Mutations in a nanobody directed at a thioredoxin-related protein

The site on this thioredoxin-related protein from Alphaproteobacteria posed a mixed chemical problem: a binder had to cover aromatic and aliphatic side chains on a loop and adjoining helix while accommodating the acidic residues around them. All structures and changes in binding described here were computed, and none was measured in the laboratory.

Target sequence: MLRSFVLSAAMTVAFFSLAKAETVLLMAEERGCYWCARWTEEIGPIYPKTAVGKTAPLIRYNRRDETPDVLLTNSVRFTPTFILAHDGQEVGRIEGYPGEDFFWALLKSLFTDANIAIDETGKTNDS

Starting nanobody: QVQLVESGGGVVQPGRSLRLSCAASGFTSGIIFMGWYRQAPGKQRELVARIDLRRGRTNYADSVKGRFTISRDNSKNTMYLQMNSLKPEDTAVYYCAALEREPGPGYESYWGQGTQVTVSS

Residues were numbered sequentially along each chain, not by an antibody scheme. In the starting model, binder F33, Y37, L99, Y107, S109 and W111 covered the patch formed by target P98, F102 and L106. Binder R50 met target A105, and binder P105 lay against target F78. Salt bridges joined binder R45 to target D101, binder R101 to target E95, and binder R55 and R57 to target D113. Each mutant was made from the incumbent, the best design up to that point, and compared with it.

(1) Carrying A to I at position 98 in CDR3, the binder was predicted to bind much like the incumbent. Both side chains only grazed target F102, so the added bulk apparently found little to cover. Binder F33 gained contacts with target F102 and A105 without clear benefit, and the mutation was not kept.

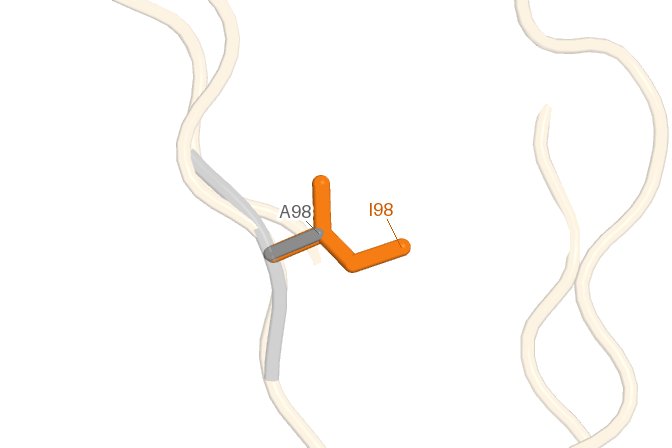
A to I at position 98, with the old side chain gray and the new one orange; target residues, blue in close-ups, were too distant to be drawn. Dashes in these pictures mark polar contacts in a single prediction; only those that persist from model to model count as bonds in the text.

(2) The model suggested that Y to W at position 107 in CDR3 raised affinity. Like tyrosine, tryptophan hydrogen-bonded to the backbone of target E95 and lay across target G96, Y97, P98 and L106, while binder F33 now also reached target A105. The broader indole may have covered the same surface more fully. This mutant became the incumbent.

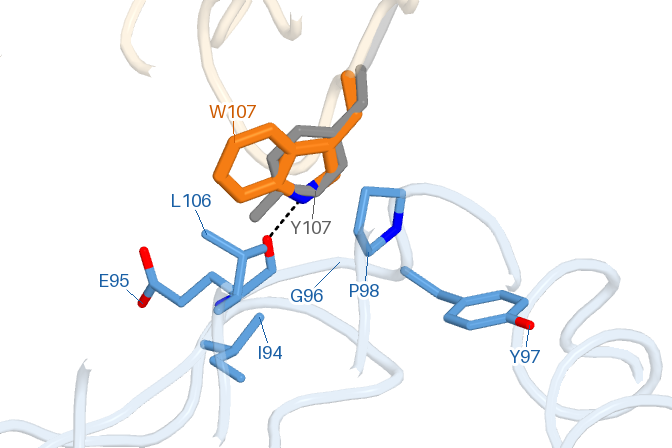
Y to W at position 107, beside target E95, G96, Y97, P98 and L106.

(3) If I to K at position 32, R to V at position 50 and P to F at position 105 were made together, binding was expected to be far worse. In CDR1, K32 lost a marginal contact with target L106. V50 in CDR2 touched target F102 as well as A105, and F105 in CDR3 stayed against target F78. The nanobody shifted, and its R55 lost the salt bridge to target D113. No single mutation could be blamed, and none was kept.

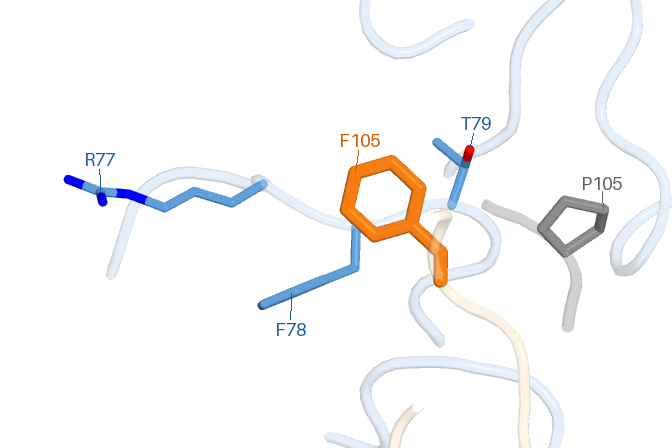
P to F at position 105 near target R77, F78 and T79, with the old binder superposed on the new pose.

(4) Carrying L to Y at position 99 in CDR3, the binder was predicted to bind far worse. Leucine had nestled among target P98, F102 and L106, whereas the mutant could not be placed reliably. A long, rigid phenol probably fitted this hydrophobic space poorly. Leucine was retained.

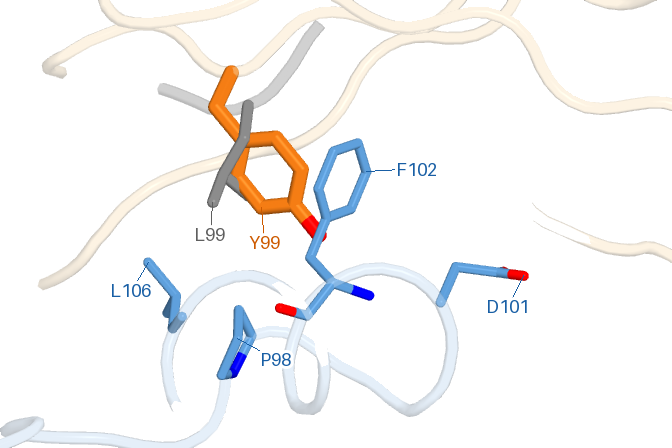
L to Y at position 99, superposed on the earlier pose, with target P98, D101, F102 and L106.

(5) The model suggested that R to K at position 55 in CDR2 left affinity about where it was. Lysine preserved both the packing and the salt bridge with target D113, so either long, positive side chain seemed adequate. The incumbent was unchanged.

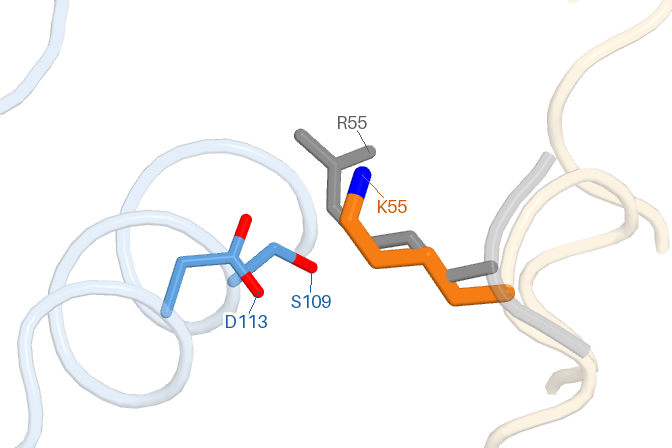
R to K at position 55, beside target S109 and D113.

(6) With R to T at position 55, L to I at position 99 and S to R at position 109, binding was expected to be far worse. The original residues had engaged target D113, the hydrophobic patch and target F102, respectively, but the mutant gave no dependable complex. Altered branching or a bulky charge beside the patch might have been responsible. All three mutations were discarded.

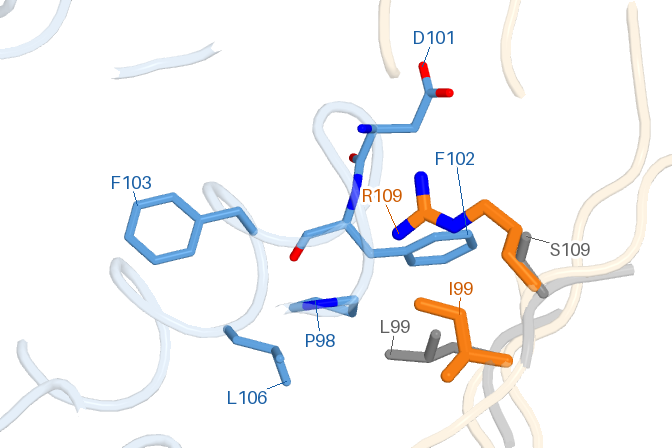
L to I at position 99 and S to R at position 109, overlaid on the earlier pose near target P98, F102 and L106.

(7) Carrying R to D at positions 50 and 57 and R to N at position 101, the binder was predicted to bind worse. Binder D50 only brushed target A105, binder D57 lost the salt bridge to target D113 and the hydrogen bond to target S109, and binder N101 no longer held target E95. Making the binder more negative plausibly suited this acidic site poorly, and the arginines stayed.

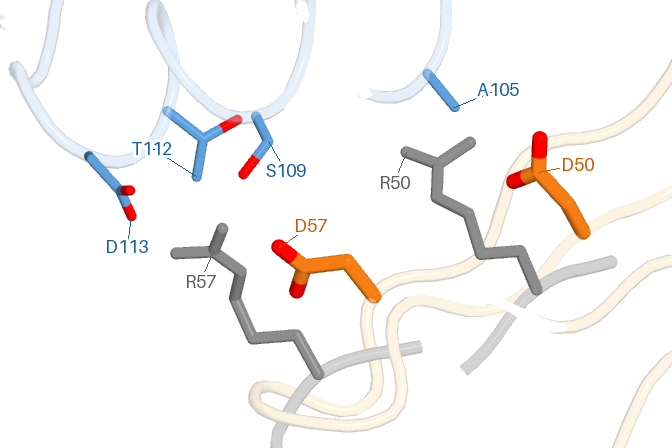
R to D at positions 50 and 57, with target A105, S109, T112 and D113.

(8) The model suggested that R to Y at position 50, W to M at position 107 and S to F at position 109 together lowered affinity greatly. The replaced residues had contacted target A105, the stretch from E95 to P98, and F102, respectively. With no trustworthy placement of the mutant, contacts could not explain the loss. The incumbent stood.

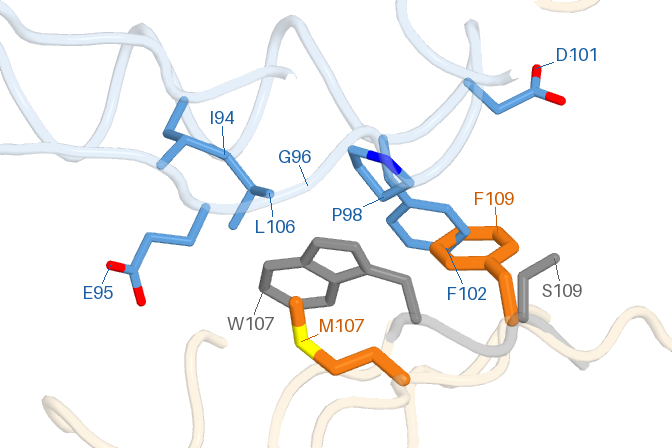
W to M at position 107 and S to F at position 109, overlaid on the earlier pose near target E95, P98, F102 and L106.

(9) If F to W at position 33 in CDR1 was made, binding was expected to be far worse. Tryptophan still touched target F102 and A105 but lost L106. Binder R50 moved from target A105 to S109, binder R57 left target T112, and binder D52 approached the like charge of target D113. The larger ring seemed to disturb the fit of CDR2 along the helix, and phenylalanine was retained.

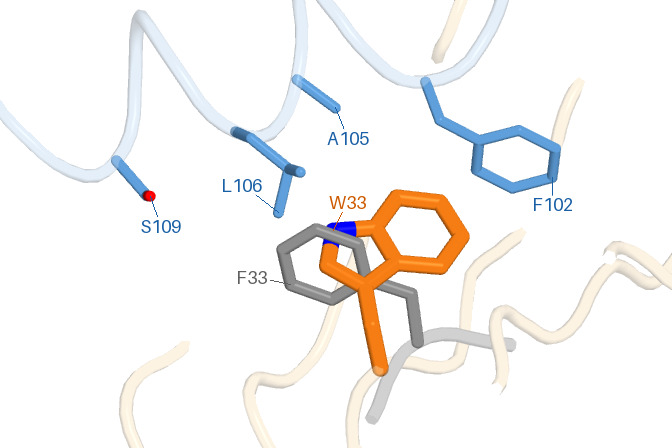
F to W at position 33, beside target F102, A105, L106 and S109.

(10) Carrying D to Y at position 52, L to I at position 99 and W to F at position 107, the binder was predicted to bind far worse. D52 in CDR2 had only skimmed target S109, whereas binder L99 and W107 had both covered target P98 and L106. Reshaping that pair may have spoiled the fit, although the mutant's position was too uncertain to tell. Nothing was carried forward.

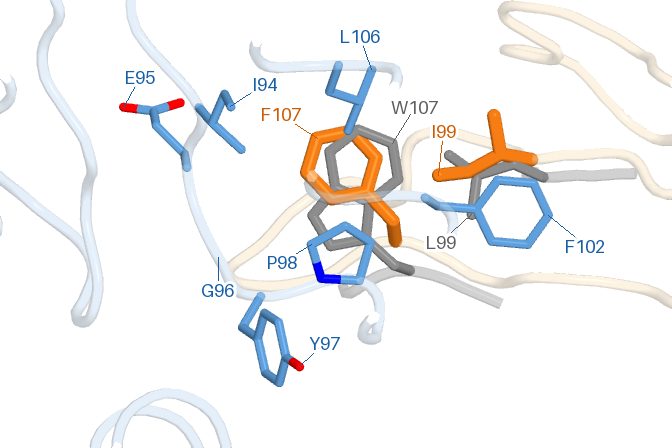
W to F at position 107 and L to I at position 99, with target G96, P98, F102 and L106.

(11) The model suggested that R to F at position 55 lowered affinity. Phenylalanine still rested against target D113 but could form no salt bridge. A nonpolar ring may have screened the carboxylate from water without compensation. The mutation was dropped.

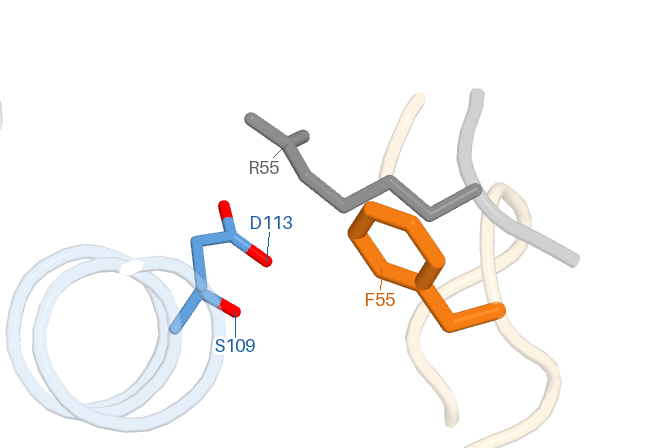
R to F at position 55, beside target S109 and D113.

(12) With R to N at position 55, P to H at position 105 and W to L at position 107, binding was expected to be far worse. Binder N55 lost target D113, and binder H105 scarcely reached target F78. Of tryptophan's partners, leucine kept only target P98, while framework W111 came off target F102. This thinner coverage probably contributed, and the incumbent remained.

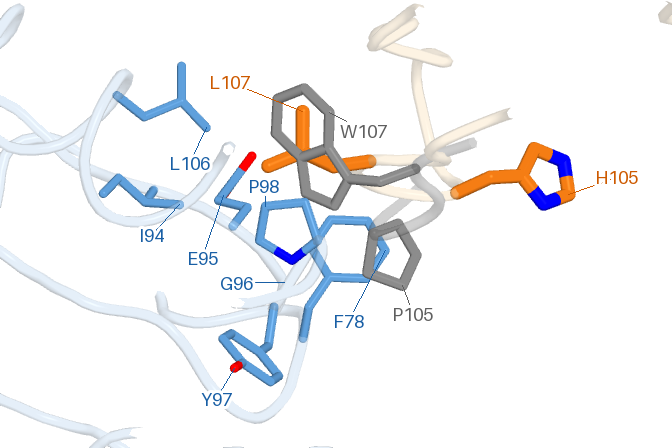
W to L at position 107 and P to H at position 105, with target F78, E95, P98 and L106.

(13) Carrying G to W at position 104, P to L at position 105 and W to Y at position 107, the binder was predicted to bind worse. In CDR3, W104 remained at the fringe of target F78, and L105 lost proline's contact with it. Y107 gained target I94 but lost target Y97, and neither it nor binder R101 still hydrogen-bonded to the backbone of target E95. The loop appeared less well seated, and the mutations were not kept.

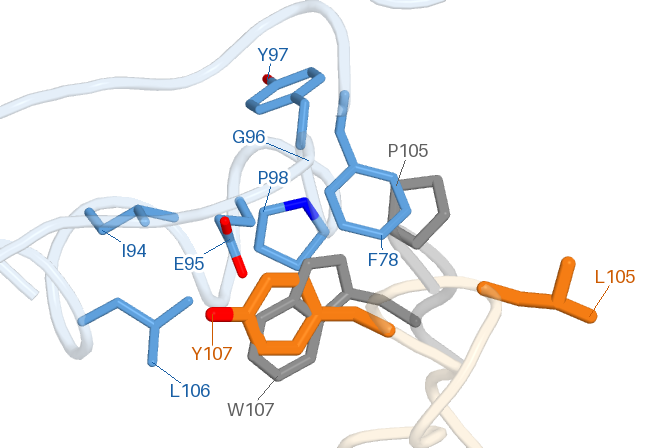
W to Y at position 107 and P to L at position 105, with target F78, I94, E95 and P98.

(14) The model suggested that R to Y at position 50, R to G at position 55 and R to K at position 101 together raised affinity. Binder Y50 stayed against target A105 and added a hydrogen bond to its backbone, while binder A97 gained target F102. Against this, binder G55 and K101 gave up the salt bridges to target D113 and E95, binder F33 lost target L106, and binder D52 neared target D113. Those bridges were evidently dispensable here, though no single mutation could be credited. All three entered the new incumbent.

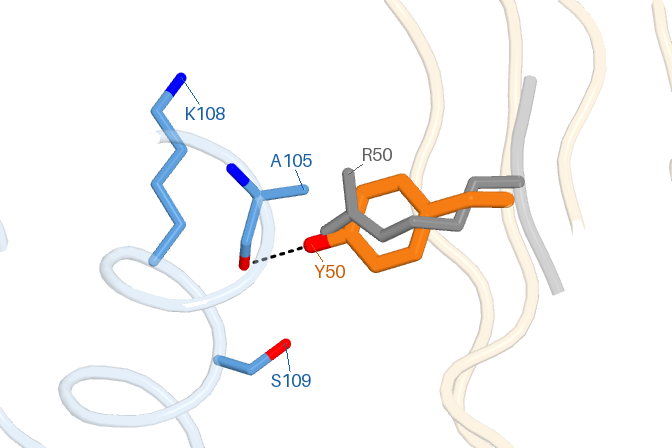
R to Y at position 50, beside target A105, K108 and S109.

(15) If Y to R at position 50, D to E at position 52 and P to G at position 105 were made, binding was expected to be far worse. Binder R50 traded the hydrogen bond to target A105 for one to target S109, which binder E52 engaged as aspartate had. Glycine largely withdrew from target F78 and may have loosened CDR3. Gains elsewhere, including a salt bridge from binder K101 to target E95, left the size of the loss unexplained. The mutant was discarded.

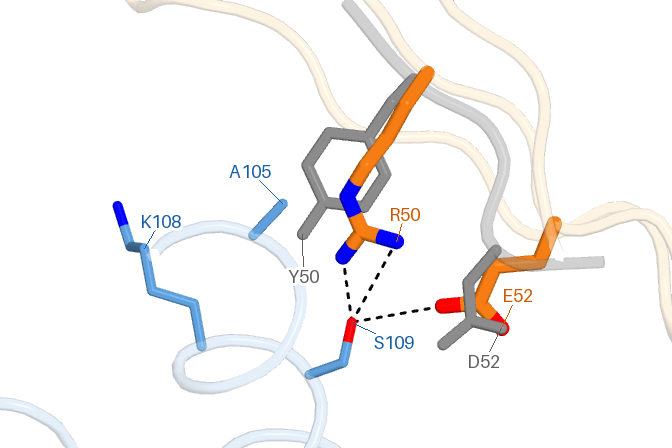
Y to R at position 50 and D to E at position 52, with target A105, K108 and S109.

(16) Carrying R to S at position 54 in CDR2, the binder was predicted to bind about as well as the incumbent. Arginine had made only glancing contact with target L106, and serine made no lasting contact, suggesting a peripheral position. The mutation was not adopted.

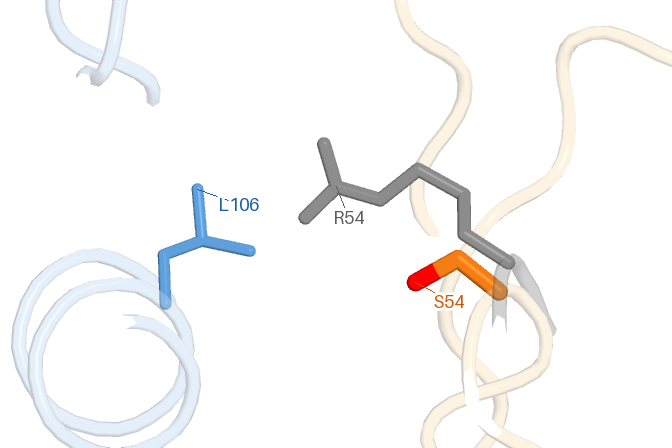
R to S at position 54, near target L106.

(17) The model suggested that S to I at position 109 in CDR3 left affinity lower than before. Isoleucine still met target F102, but binder L99 lost target P98 and binder W111 lost target F102. Although more hydrophobic, the branched side chain apparently crowded its neighbors. Serine stayed.

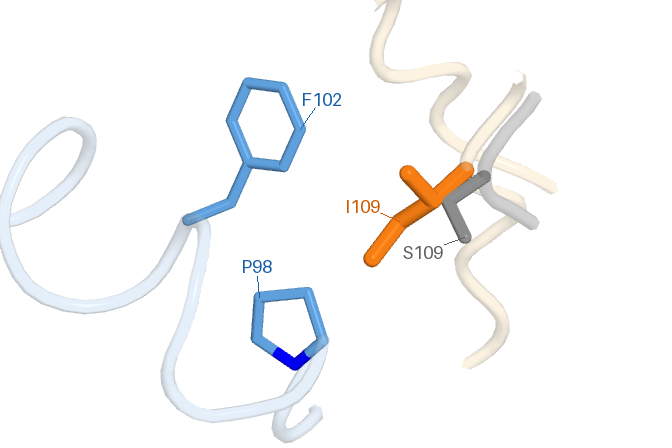
S to I at position 109, beside target P98 and F102.

(18) If P to N at position 105 was made, the binder was expected to bind about equally well. Asparagine maintained contact with target F78 and hydrogen-bonded to the backbone of target T79, while binder D62 formed a salt bridge with target K123. These polar contacts may have done little more than replace water. The incumbent was retained.

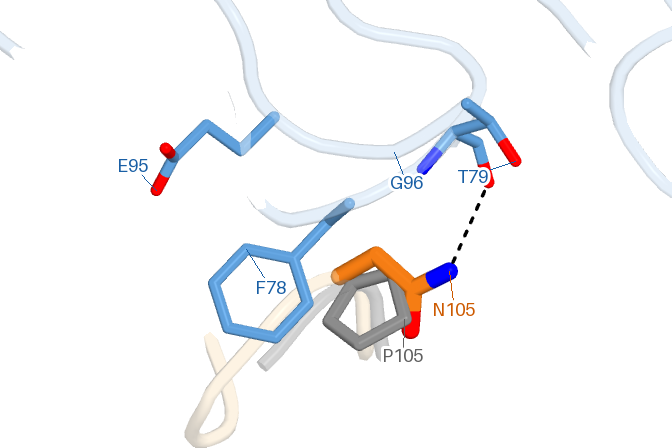
P to N at position 105, with target F78, T79, E95 and G96.

The best design overall was mutant 14, which combined Y to W at position 107, R to Y at position 50, R to G at position 55 and R to K at position 101. It was predicted to bind far better than the starting nanobody, with a confidently modelled interface.

Final nanobody: QVQLVESGGGVVQPGRSLRLSCAASGFTSGIIFMGWYRQAPGKQRELVAYIDLRGGRTNYADSVKGRFTISRDNSKNTMYLQMNSLKPEDTAVYYCAALEKEPGPGWESYWGQGTQVTVSS

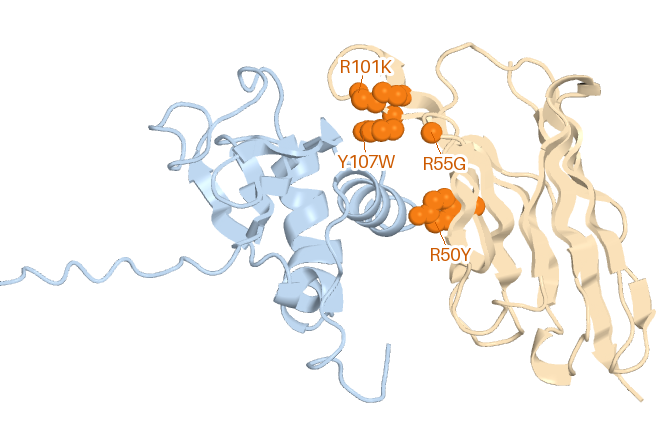
The final complex, with the target pale blue, the binder pale orange and side chains that differ from the start as orange spheres.

Overall, the predictions favored closely fitted coverage of target P98, F102, A105 and L106. On the binder, this meant tryptophan at 107, which also hydrogen-bonded to the target backbone, leucine at 99, phenylalanine at 33 and a small residue such as serine at 109. Framework Y37, R45 and W111 held target D101 and F102 but were never varied. Along the helix, the favored design placed binder Y50 against target A105 and binder R57 against target D113, although neither was tested alone. Position 55 accepted a positive side chain, or glycine alongside other mutations, and position 105 accepted proline or asparagine, both touching target F78. The predictions argued against extra bulk at binder positions 33, 99 and 109, a nonpolar ring beside target D113 and, on the evidence of combined mutations, a smaller side chain at 107 or added negative charge in CDR2.